# Improving a Nanobody Against an HTH HxlR-Type Domain, One Candidate at a Time

The target is the HTH hxlR-type domain-containing protein from Alphaproteobacteria, and the binder is a nanobody. Residues are numbered sequentially along each chain as shown, not by an antibody scheme.

Target sequence: MTQDERRNCPIQRASNVMGDQWSLLILREFFLEGARRFQDLQDVLKVSPNTLSARLRKLEEGGVLERRKYSQNPPRWEYHLTKSGDALAPMMAALRIWGSAHTPDLPGQGK

Starting nanobody, the first working design: QVQLQESGGGLVQPGGSLRLSCAASGTIEGIRRMGWYRQAPGKERELVASIFNNGFKLYAESVEGRFTISRDNVKNTLYLQMNSLKPEDTAMYYCRDFSSRSWGQGTQVTVSS

Folding the sequences together gives this model.
């Protein structure tokens, strides 16, 4: 495989969209809860607003998430998985299965 | 555009079983993911299980191994088979289409002696 073929690999292209810790944890929240607001994600993930904003933009530009208005006065927005985002469900499940089987529970805190 | 109708709730003893149904009608071609939520008195509504068009299923930890979500694409009906029911499963159960903001009216499940 040439360097050009490596850069154009579908796994590489997918990784560029969602292949980091925060993107995967953001996706986890959508698969657990459905639509999420920026504040909901910030509260759960305890990530800086700049990091969260950058990851949400990346997922949106990559077609995985979209914003929808849920309130008029004042206008308020929430994020939703797209059809493309839904297609990530098998990958997320495989990641959970692997994590359960191959990584230990954190010390002192079962469940 | 999507109408959802739940049924199958009731009163059951601990250890018992119930099967919930949710009939979907209207513009159902856009449905990609459906699920069941529940809300107990004084608690927030929580996702119990969901199923995607490709058949992939997700469950809350509290119900995994006891509940089974399924979908009949011919009847356009979502099911929740609930086994080994516990008092903690007592709640109003709601069907949802994730693509729209559609909810059903809910069906009550009560697990009591």
């Amino acid at each position: 495989m040439t360097q050009d073929e490596r850069r154009n690999c579908p796994i590489q292209r997918a990784s560029n969209v969602m292949g980091d810790q925060w993107s995967l944890l953001i996706l986890r929240e959508f698969f657990l809860e459905g639509a999420r607001r920026f504040q909901d994600l910030q509260d759960v993930l305890k990530v800086s607003p700049n990091t969260l904003s950058a990851r949400l933009r990346k997922l949106e530009e990559g077609g995985v998430l979209e914003r929808r208005k849920y309130s008029q006065n004042p206008p308020r927005w929430e994020y939703h998985l797209t059809k493309s985002g839904d297609a990530l469900a098998p990958m997320m499940a495989a990641l959970r299965i692997w994590g359960s089987a191959h990584t230990p529970d954190l010390p002192g805190q079962g469940k | 555009q999507v109408q959802l109708q739940e049924s199958g709730g009731g009163l059951v003893q601990p250890g018992g079983s119930l099967r919930l149904s949710c009939a979907a009608s209207g513009t159902i071609e856009g449905i990609r993911r459906m699920g069941w939520y529940r809300q107990a008195p004084g608690k927030e509504r929580e996702l119990v299980a969901s199923i995607f068009n490709n058949g992939f299923k997700l469950y809350a930890e509290s119900v995994e191994g006891r509940f089974t979500i399924s979908r009949d694409n011919v009847k356009n009906t979502l099911y929740l088979q609930m086994n080994s029911l516990k008092p903690e499963d007592t709640a109003m159960y709601y069907c949802r289409d994730f693509s729209s903001r559609s909810w059903g009216q809910g069906t009550q499940v009560t697990v009591s002696s």

Structures and outcomes alike are computed, not measured: each effect comes from comparing how a structure prediction model rates the interface before and after the edits.

## 1. R33K and L58V

The model says that R33K in CDR1 and L58V in CDR2, made together, weaken the interface with the target. The working design stays as it is.

Both edits are conservative. Lysine keeps arginine's positive charge but has a smaller hydrogen-bonding group, and valine is a slightly shorter greasy side chain than leucine. The model cannot place either version reliably against the target, so no contacts are available to explain the drop.

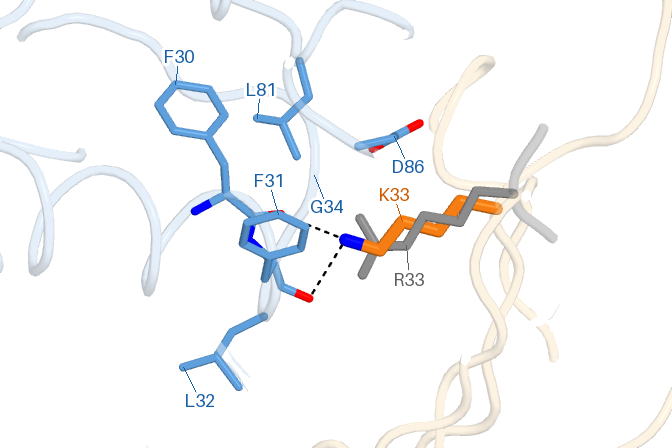
Close-up of R33K, with the old side chain in gray, the new one in orange and target residues including Phe30, Phe31 and Asp86 in blue. The close-ups each come from a single predicted structure, whose polar contacts are dashed; the description keeps to bonds found in a majority of the models.

## 2. R33Q and K57P

According to the prediction, R33Q in CDR1 and K57P in CDR2 leave the binder about as good at holding the target as before. With no gain, neither edit is carried forward.

Binder Gln33 is modeled with its side chain hydrogen-bonded to the backbone of target Phe31, while Pro57 has no lasting contact. The original Arg33 and Lys57 have no dependable placement to compare. Glutamine is uncharged but still polar, which may be enough for a hydrogen bond here.

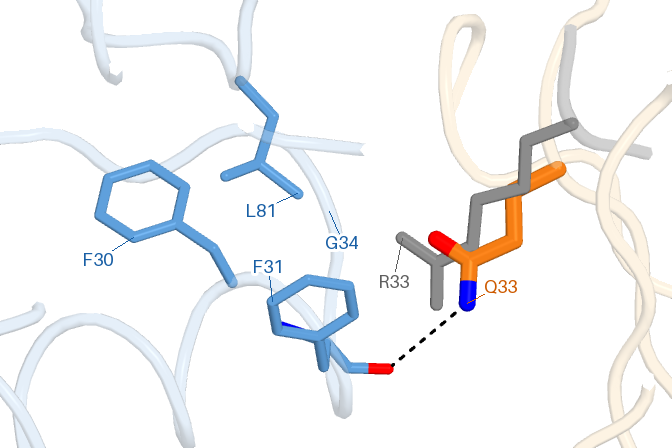
Close-up of R33Q beside target residues Phe30, Phe31, Gly34 and Leu81.

## 3. R32K and L58I

The modeled complex suggests that R32K in CDR1 and L58I in CDR2, versus the working design, loosen binding to the target. Both are dropped.

These are again close substitutions: one positive charge for another, and one branched greasy side chain for another of the same size. Neither the old nor the new residues are positioned confidently, so the contacts leave the predicted loss unexplained.

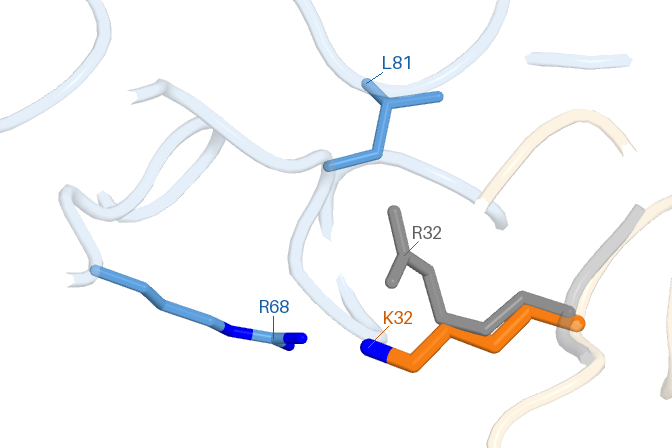
Close-up of R32K near target residues Arg68 and Leu81, with the old binder laid onto the new pose.

## 4. S99D and R101D

If S99D and R101D are introduced together into CDR3, binding to the target is predicted to improve by a large margin. Both edits enter the working design.

Ser99 had no reliable placement. Its replacement, Asp99, forms a salt bridge with target Arg68, and its backbone also hydrogen-bonds to that residue. Asp101 makes no steady contact. The opposite charges of Asp99 and Arg68 probably contribute to the gain, but the edits were made together, so R101D may matter too.

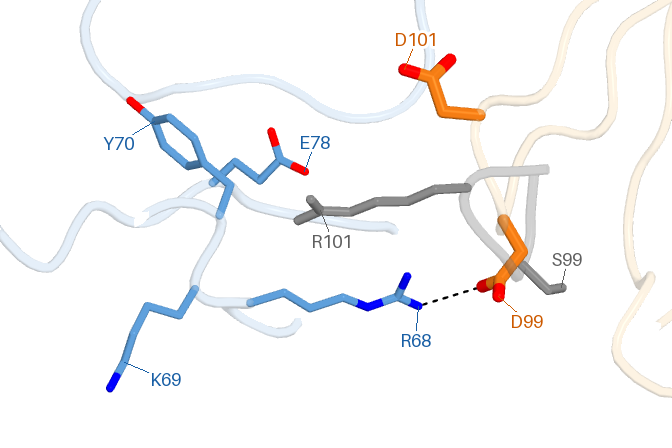
Close-up of S99D and R101D, with target residues Arg68, Lys69, Tyr70 and Glu78 drawn.

## 5. N53S and N54D

The model says that N53S and N54D, neighbors in CDR2, strengthen the interface with the target. The improvement is plain, though smaller than a dramatic jump, and both edits join the working design.

The contacts do not show why. Asn53 and Asn54 had no steady target contact, and neither do Ser53 and Asp54. Nothing separates the two edits, so the predicted benefit belongs to the pair.

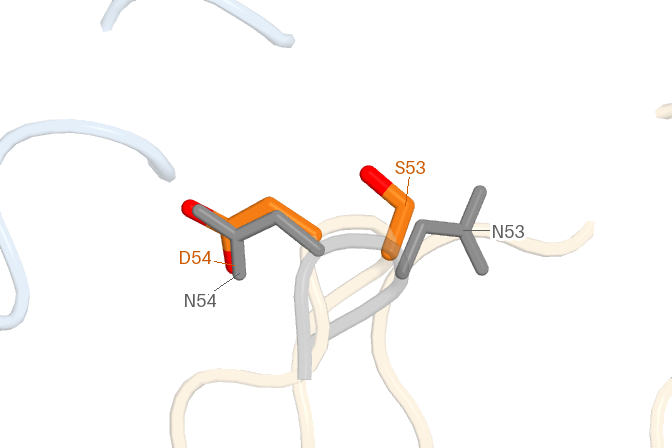
Close-up of N53S and N54D, where no target residue is close enough to be drawn.

## 6. F56Y and L58Q

According to the prediction, F56Y and L58Q, both in CDR2, make the binder far worse at holding the target. The working design is unchanged.

In it, Phe56 rests against target Ala89, Pro90 and Ala93, and Leu58 also sits against Ala93. With the edits, the whole pose moves. Tyr56 now lies against target Arg37 and Tyr70 and hydrogen-bonds to Glu78, while Gln58 reaches the Gly34 backbone and Arg36. Binder Arg32 loses its hydrogen bonds to the backbone of target Leu81 and Thr82. Adding polar groups to a greasy patch may be what unsettles the pose.

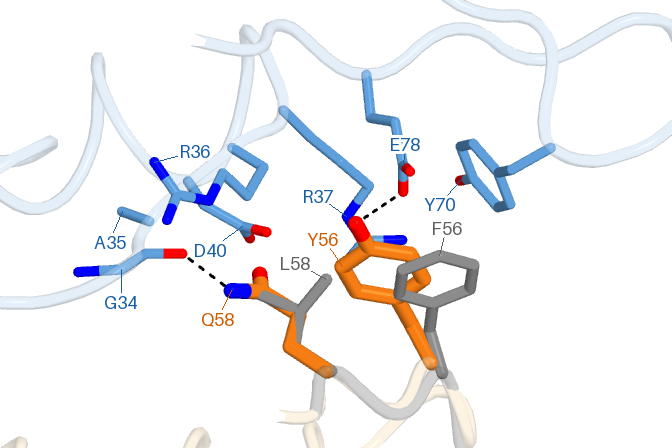
Close-up of F56Y and L58Q near target residues Gly34, Arg36, Arg37, Tyr70 and Glu78, with the old binder laid onto the new pose.

## 7. F52I and L58H

The modeled complex suggests that F52I and L58H, again both in CDR2, greatly loosen binding to the target versus the working design. Neither is kept.

Phe52 lies against target Phe31, Asp86 and Ala89, and Leu58 against Ala93. Neither replacement can be placed with confidence. Isoleucine is still greasy but lacks the aromatic ring that could pair with Phe31, a likely part of the loss; histidine at position 58 may share the blame.

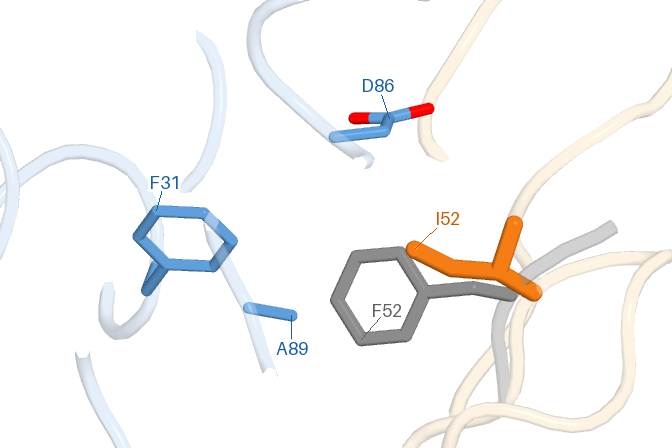
Close-up of F52I with target residues Phe31, Asp86 and Ala89, the variant laid onto the earlier design's pose.

## 8. Y59R and F98Y

If Y59R in CDR2 and F98Y in CDR3 are introduced into the binder, binding to the target is predicted to weaken severely. The working design stands.

Binder Tyr59 has only a slight contact with target Arg96, whereas Phe98 sits against target Gly34. After the edits, neither position is reliably placed. Arginine at 59 would put a positive charge near another one, a plausible source of repulsion, but the effect of F98Y cannot be separated from it.

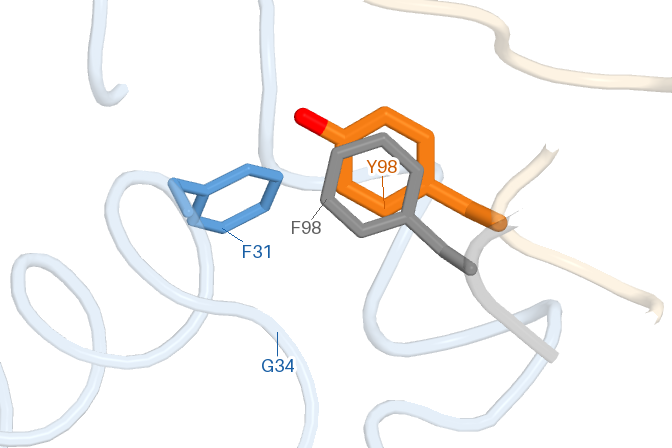
Close-up of F98Y with target residues Phe31 and Gly34.

## 9. R33K and F52Y

The model says that R33K in CDR1 and F52Y in CDR2 weaken the interface with the target by a wide margin. Both are set aside.

In the working design, the Arg33 side chain hydrogen-bonds to the backbone of target Phe30 and Phe31 and also lies against Phe31. Phe52 touches Phe31 too, along with Asp86 and Ala89. The edited pair has no trustworthy placement. Tyrosine keeps the ring but adds a polar hydroxyl, which may fit poorly in this largely greasy spot.

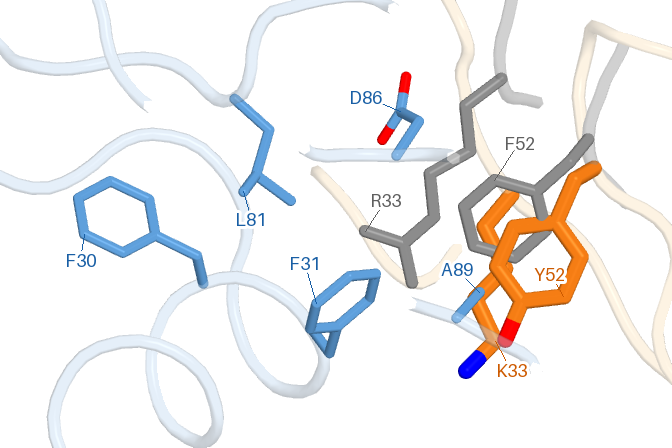
Close-up of R33K and F52Y with target residues Phe30, Phe31, Leu81, Asp86 and Ala89.

## 10. F56R and L58D

According to the prediction, F56R and L58D, both in CDR2, make the binder much worse at holding the target. The working design does not change.

Phe56 and Leu58 cover a small greasy patch, with Phe56 against target Ala89, Pro90 and Ala93, and Leu58 against Ala93. The edits place a positive and a negative charge there, and the model no longer settles on a dependable pose. Charged groups are costly to bury against such residues, which probably explains much of the drop.

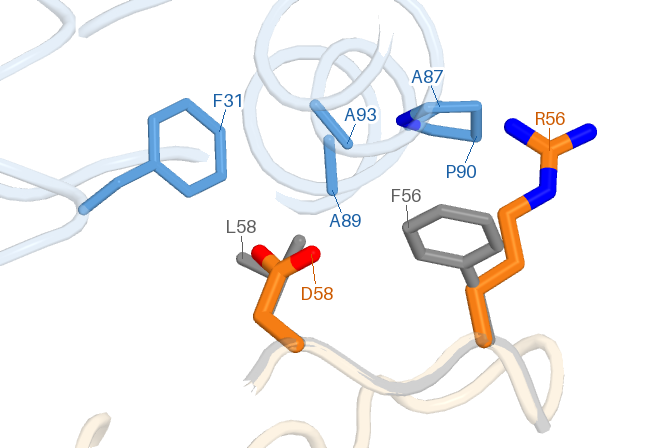
Close-up of F56R and L58D near target residues Phe31, Ala87, Ala89, Pro90 and Ala93, the variant laid onto the earlier design's pose.

## 11. R32S and D99P

The modeled complex suggests that R32S in CDR1 and D99P in CDR3, versus the working design, loosen binding to the target drastically. Neither is adopted.

Arg32 forms a salt bridge with target Asp86, lies along Lys83, and hydrogen-bonds through its side chain to the backbone of Leu81 and Thr82. It also sits close to the like charge of Arg68, which Asp99 engages through a salt bridge. Ser32 has no steady contact and Pro99 only grazes Arg68. Both edits remove a charge that was paired with the target, a likely reason for the loss.

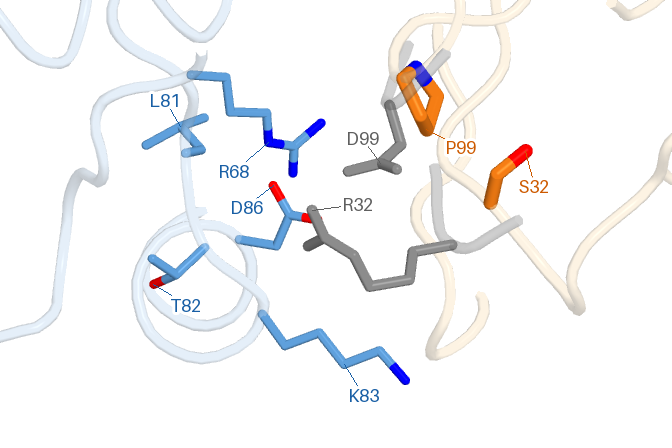
Close-up of R32S and D99P with target residues Arg68, Leu81, Thr82, Lys83 and Asp86.

## 12. R32V and L58P

If R32V in CDR1 and L58P in CDR2 are introduced, binding to the target is predicted to weaken by a large amount. The working design remains.

Valine can replace neither Arg32's salt bridge with target Asp86 nor its hydrogen bonds to the Leu81 and Thr82 backbone. At 58, leucine's contact with Ala93 is also at stake. The new pose is too uncertain to trace either effect, but the missing charge at 32 is a reasonable suspect.

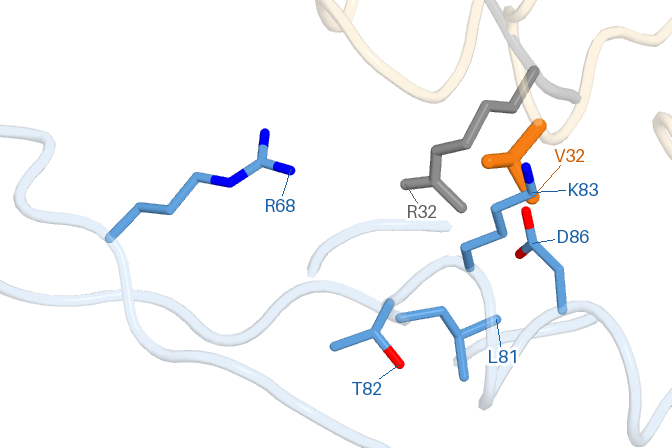
Close-up of R32V with target residues Arg68, Leu81, Thr82, Lys83 and Asp86, the variant laid onto the earlier design's pose.

## 13. R32Y and R96K

The model says that R32Y in CDR1 and R96K in CDR3 weaken the interface with the target very strongly. Both are discarded.

Tyrosine is large and can hydrogen-bond, but it lacks the positive charge that pairs Arg32 with target Asp86. Binder Arg96 hydrogen-bonds through its side chain to the backbone of target Glu33. Neither new residue is placed confidently, so the share of each edit stays open.

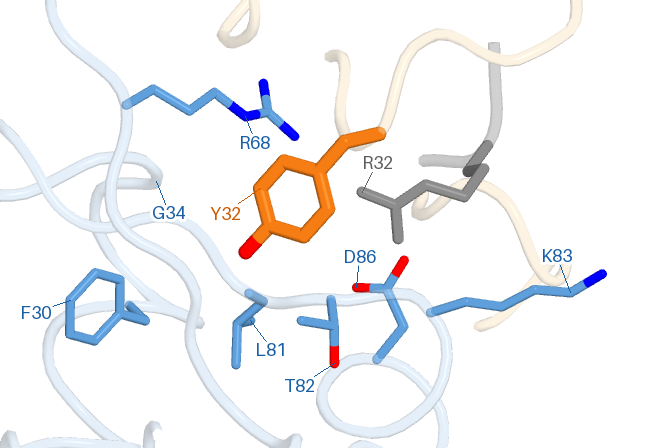
Close-up of R32Y among target residues including Arg68, Leu81, Thr82, Lys83 and Asp86.

## 14. R33K and L58Y

According to the prediction, R33K in CDR1 and L58Y in CDR2 make the binder far worse at holding the target. The working design carries on unaltered.

Arg33 holds the backbone of target Phe30 and Phe31, and Leu58 touches Ala93. Tyrosine is much bulkier than leucine and carries a polar group, so it may not fit the same space. Neither new side chain has a reliable position, and the two effects cannot be divided.

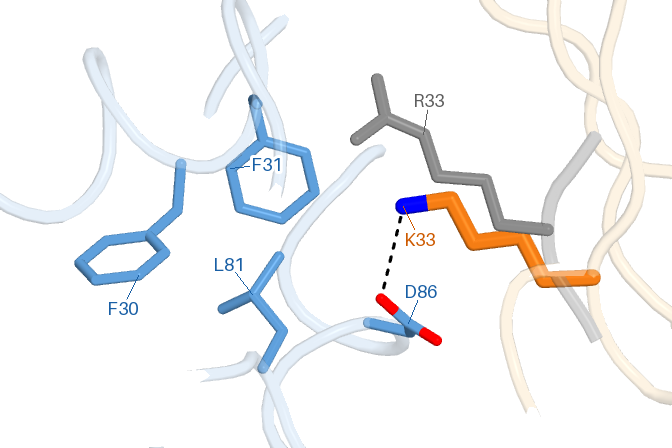
Close-up of R33K with target residues Phe30, Phe31, Leu81 and Asp86.

## 15. R33I and D99S

The modeled complex suggests that R33I in CDR1 and D99S in CDR3, versus the working design, loosen binding to the target substantially. Neither goes forward.

Isoleucine's side chain cannot make the hydrogen bonds that Arg33 gives to the backbone of target Phe30 and Phe31. Serine has no charge for the salt bridge between Asp99 and Arg68. Losing both kinds of polar contact plausibly accounts for the result, though the model gives no firm pose for the new residues.

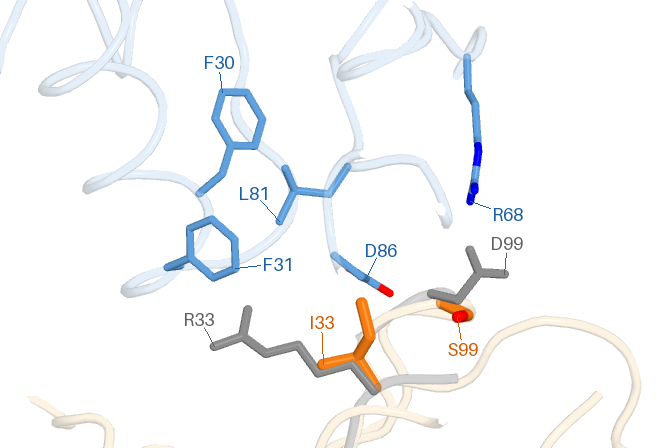
Close-up of R33I and D99S with target residues Phe30, Phe31, Arg68, Leu81 and Asp86, the variant laid onto the earlier design's pose.

## 16. R96K and D99P

If R96K and D99P are introduced into CDR3, binding to the target is predicted to weaken greatly. The working design is retained.

Here the pose is informative. Lys96 keeps the side-chain hydrogen bond to the backbone of target Glu33, and Pro99 keeps a backbone hydrogen bond to Arg68, but the salt bridge with Arg68 is gone. Binder Arg32 also loses its hydrogen bonds to the Leu81 and Thr82 backbone, while framework Leu47 gains a contact with target Leu32. The missing negative charge at 99 is the likeliest cause.

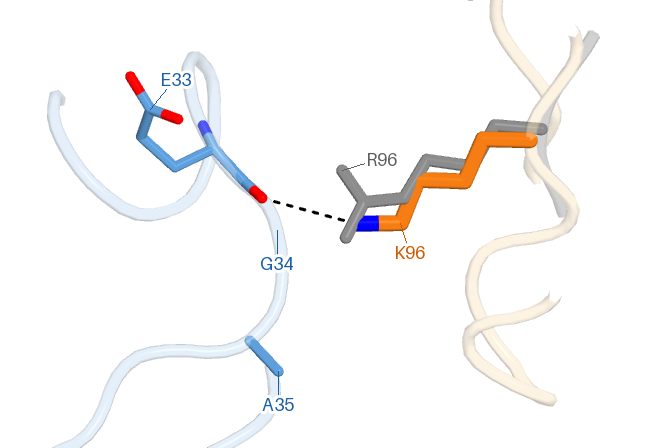
Close-up of R96K with target residues Glu33, Gly34 and Ala35.

## 17. R33W and Y59Q

The model says that R33W in CDR1 and Y59Q in CDR2 weaken the interface with the target severely. Both are rejected.

Tryptophan could in principle stack on target Phe31, but it is bulky and uncharged, and poorly suited to replace Arg33's hydrogen bonds to the Phe30 and Phe31 backbone. Tyr59 had only a slight contact with target Arg96 to lose. Neither new residue is placed reliably.

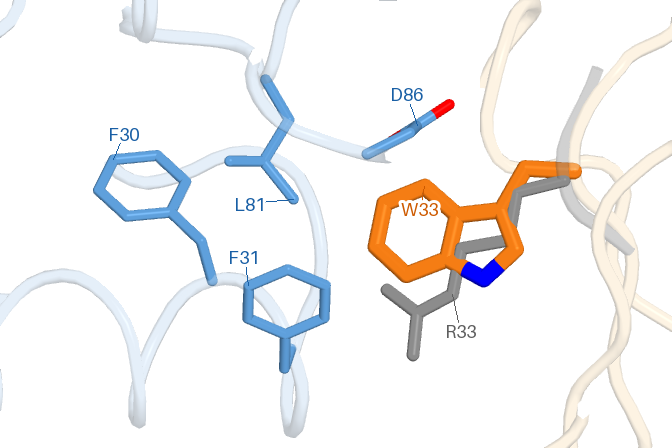
Close-up of R33W with target residues Phe30, Phe31, Leu81 and Asp86, the variant laid onto the earlier design's pose.

## The design that results

The best design overall is the starting nanobody with S99D, R101D, N53S and N54D. It is predicted to bind far better than the start, through an interface modeled with moderate confidence.

Final sequence: QVQLQESGGGLVQPGGSLRLSCAASGTIEGIRRMGWYRQAPGKERELVASIFSDGFKLYAESVEGRFTISRDNVKNTLYLQMNSLKPEDTAMYYCRDFDSDSWGQGTQVTVSS

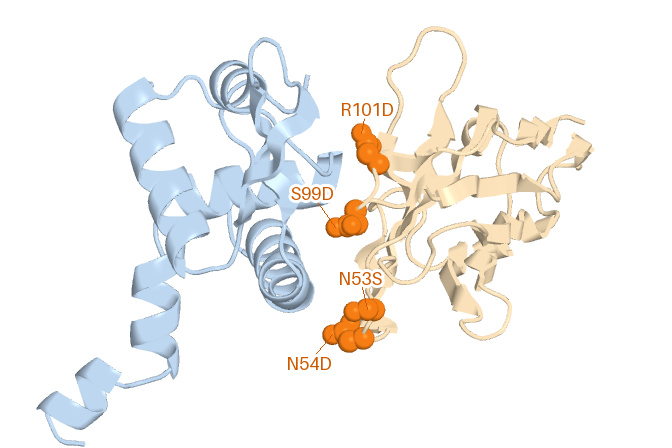
The whole final complex, with the target in pale blue, the binder in pale orange and the side chains that differ from the start as orange spheres.

## What this target wants from a binder

The predictions favor a binder that pairs charges at the edges of the site and keeps its middle greasy. At position 99 they favor aspartate, whose negative charge meets target Arg68; serine and proline there both come with large predicted losses. At position 32 they favor arginine, which reaches target Asp86 and the Leu81 and Thr82 backbone. Lysine, serine, valine and tyrosine all appear in weaker candidates.

Arginine also looks best at 33, against target Phe30 and Phe31. Lysine, isoleucine and tryptophan accompany losses, while glutamine came out about even, though only in the starting design. Arg96 holds the Glu33 backbone; lysine can keep that bond, and its own cost is unknown.

In CDR2, the predictions favor phenylalanine at 52 and 56 and leucine at 58, facing target Phe31, Ala89, Pro90 and Ala93. Polar or charged replacements are best avoided here, and even valine or isoleucine at 58 came with a decline. Phe98, against Gly34, also seems worth keeping, as does Tyr59, though its contact is slight.

Some doubt remains throughout, because every candidate carried two edits and none isolates a single position. The benefit of N53S and N54D has no visible contact behind it, and the role of R101D is unresolved. Framework residues Tyr37, which hydrogen-bonds to the target's Leu32 backbone, and Glu64, which forms a salt bridge with target Arg96, were never varied; their contacts suggest leaving them alone.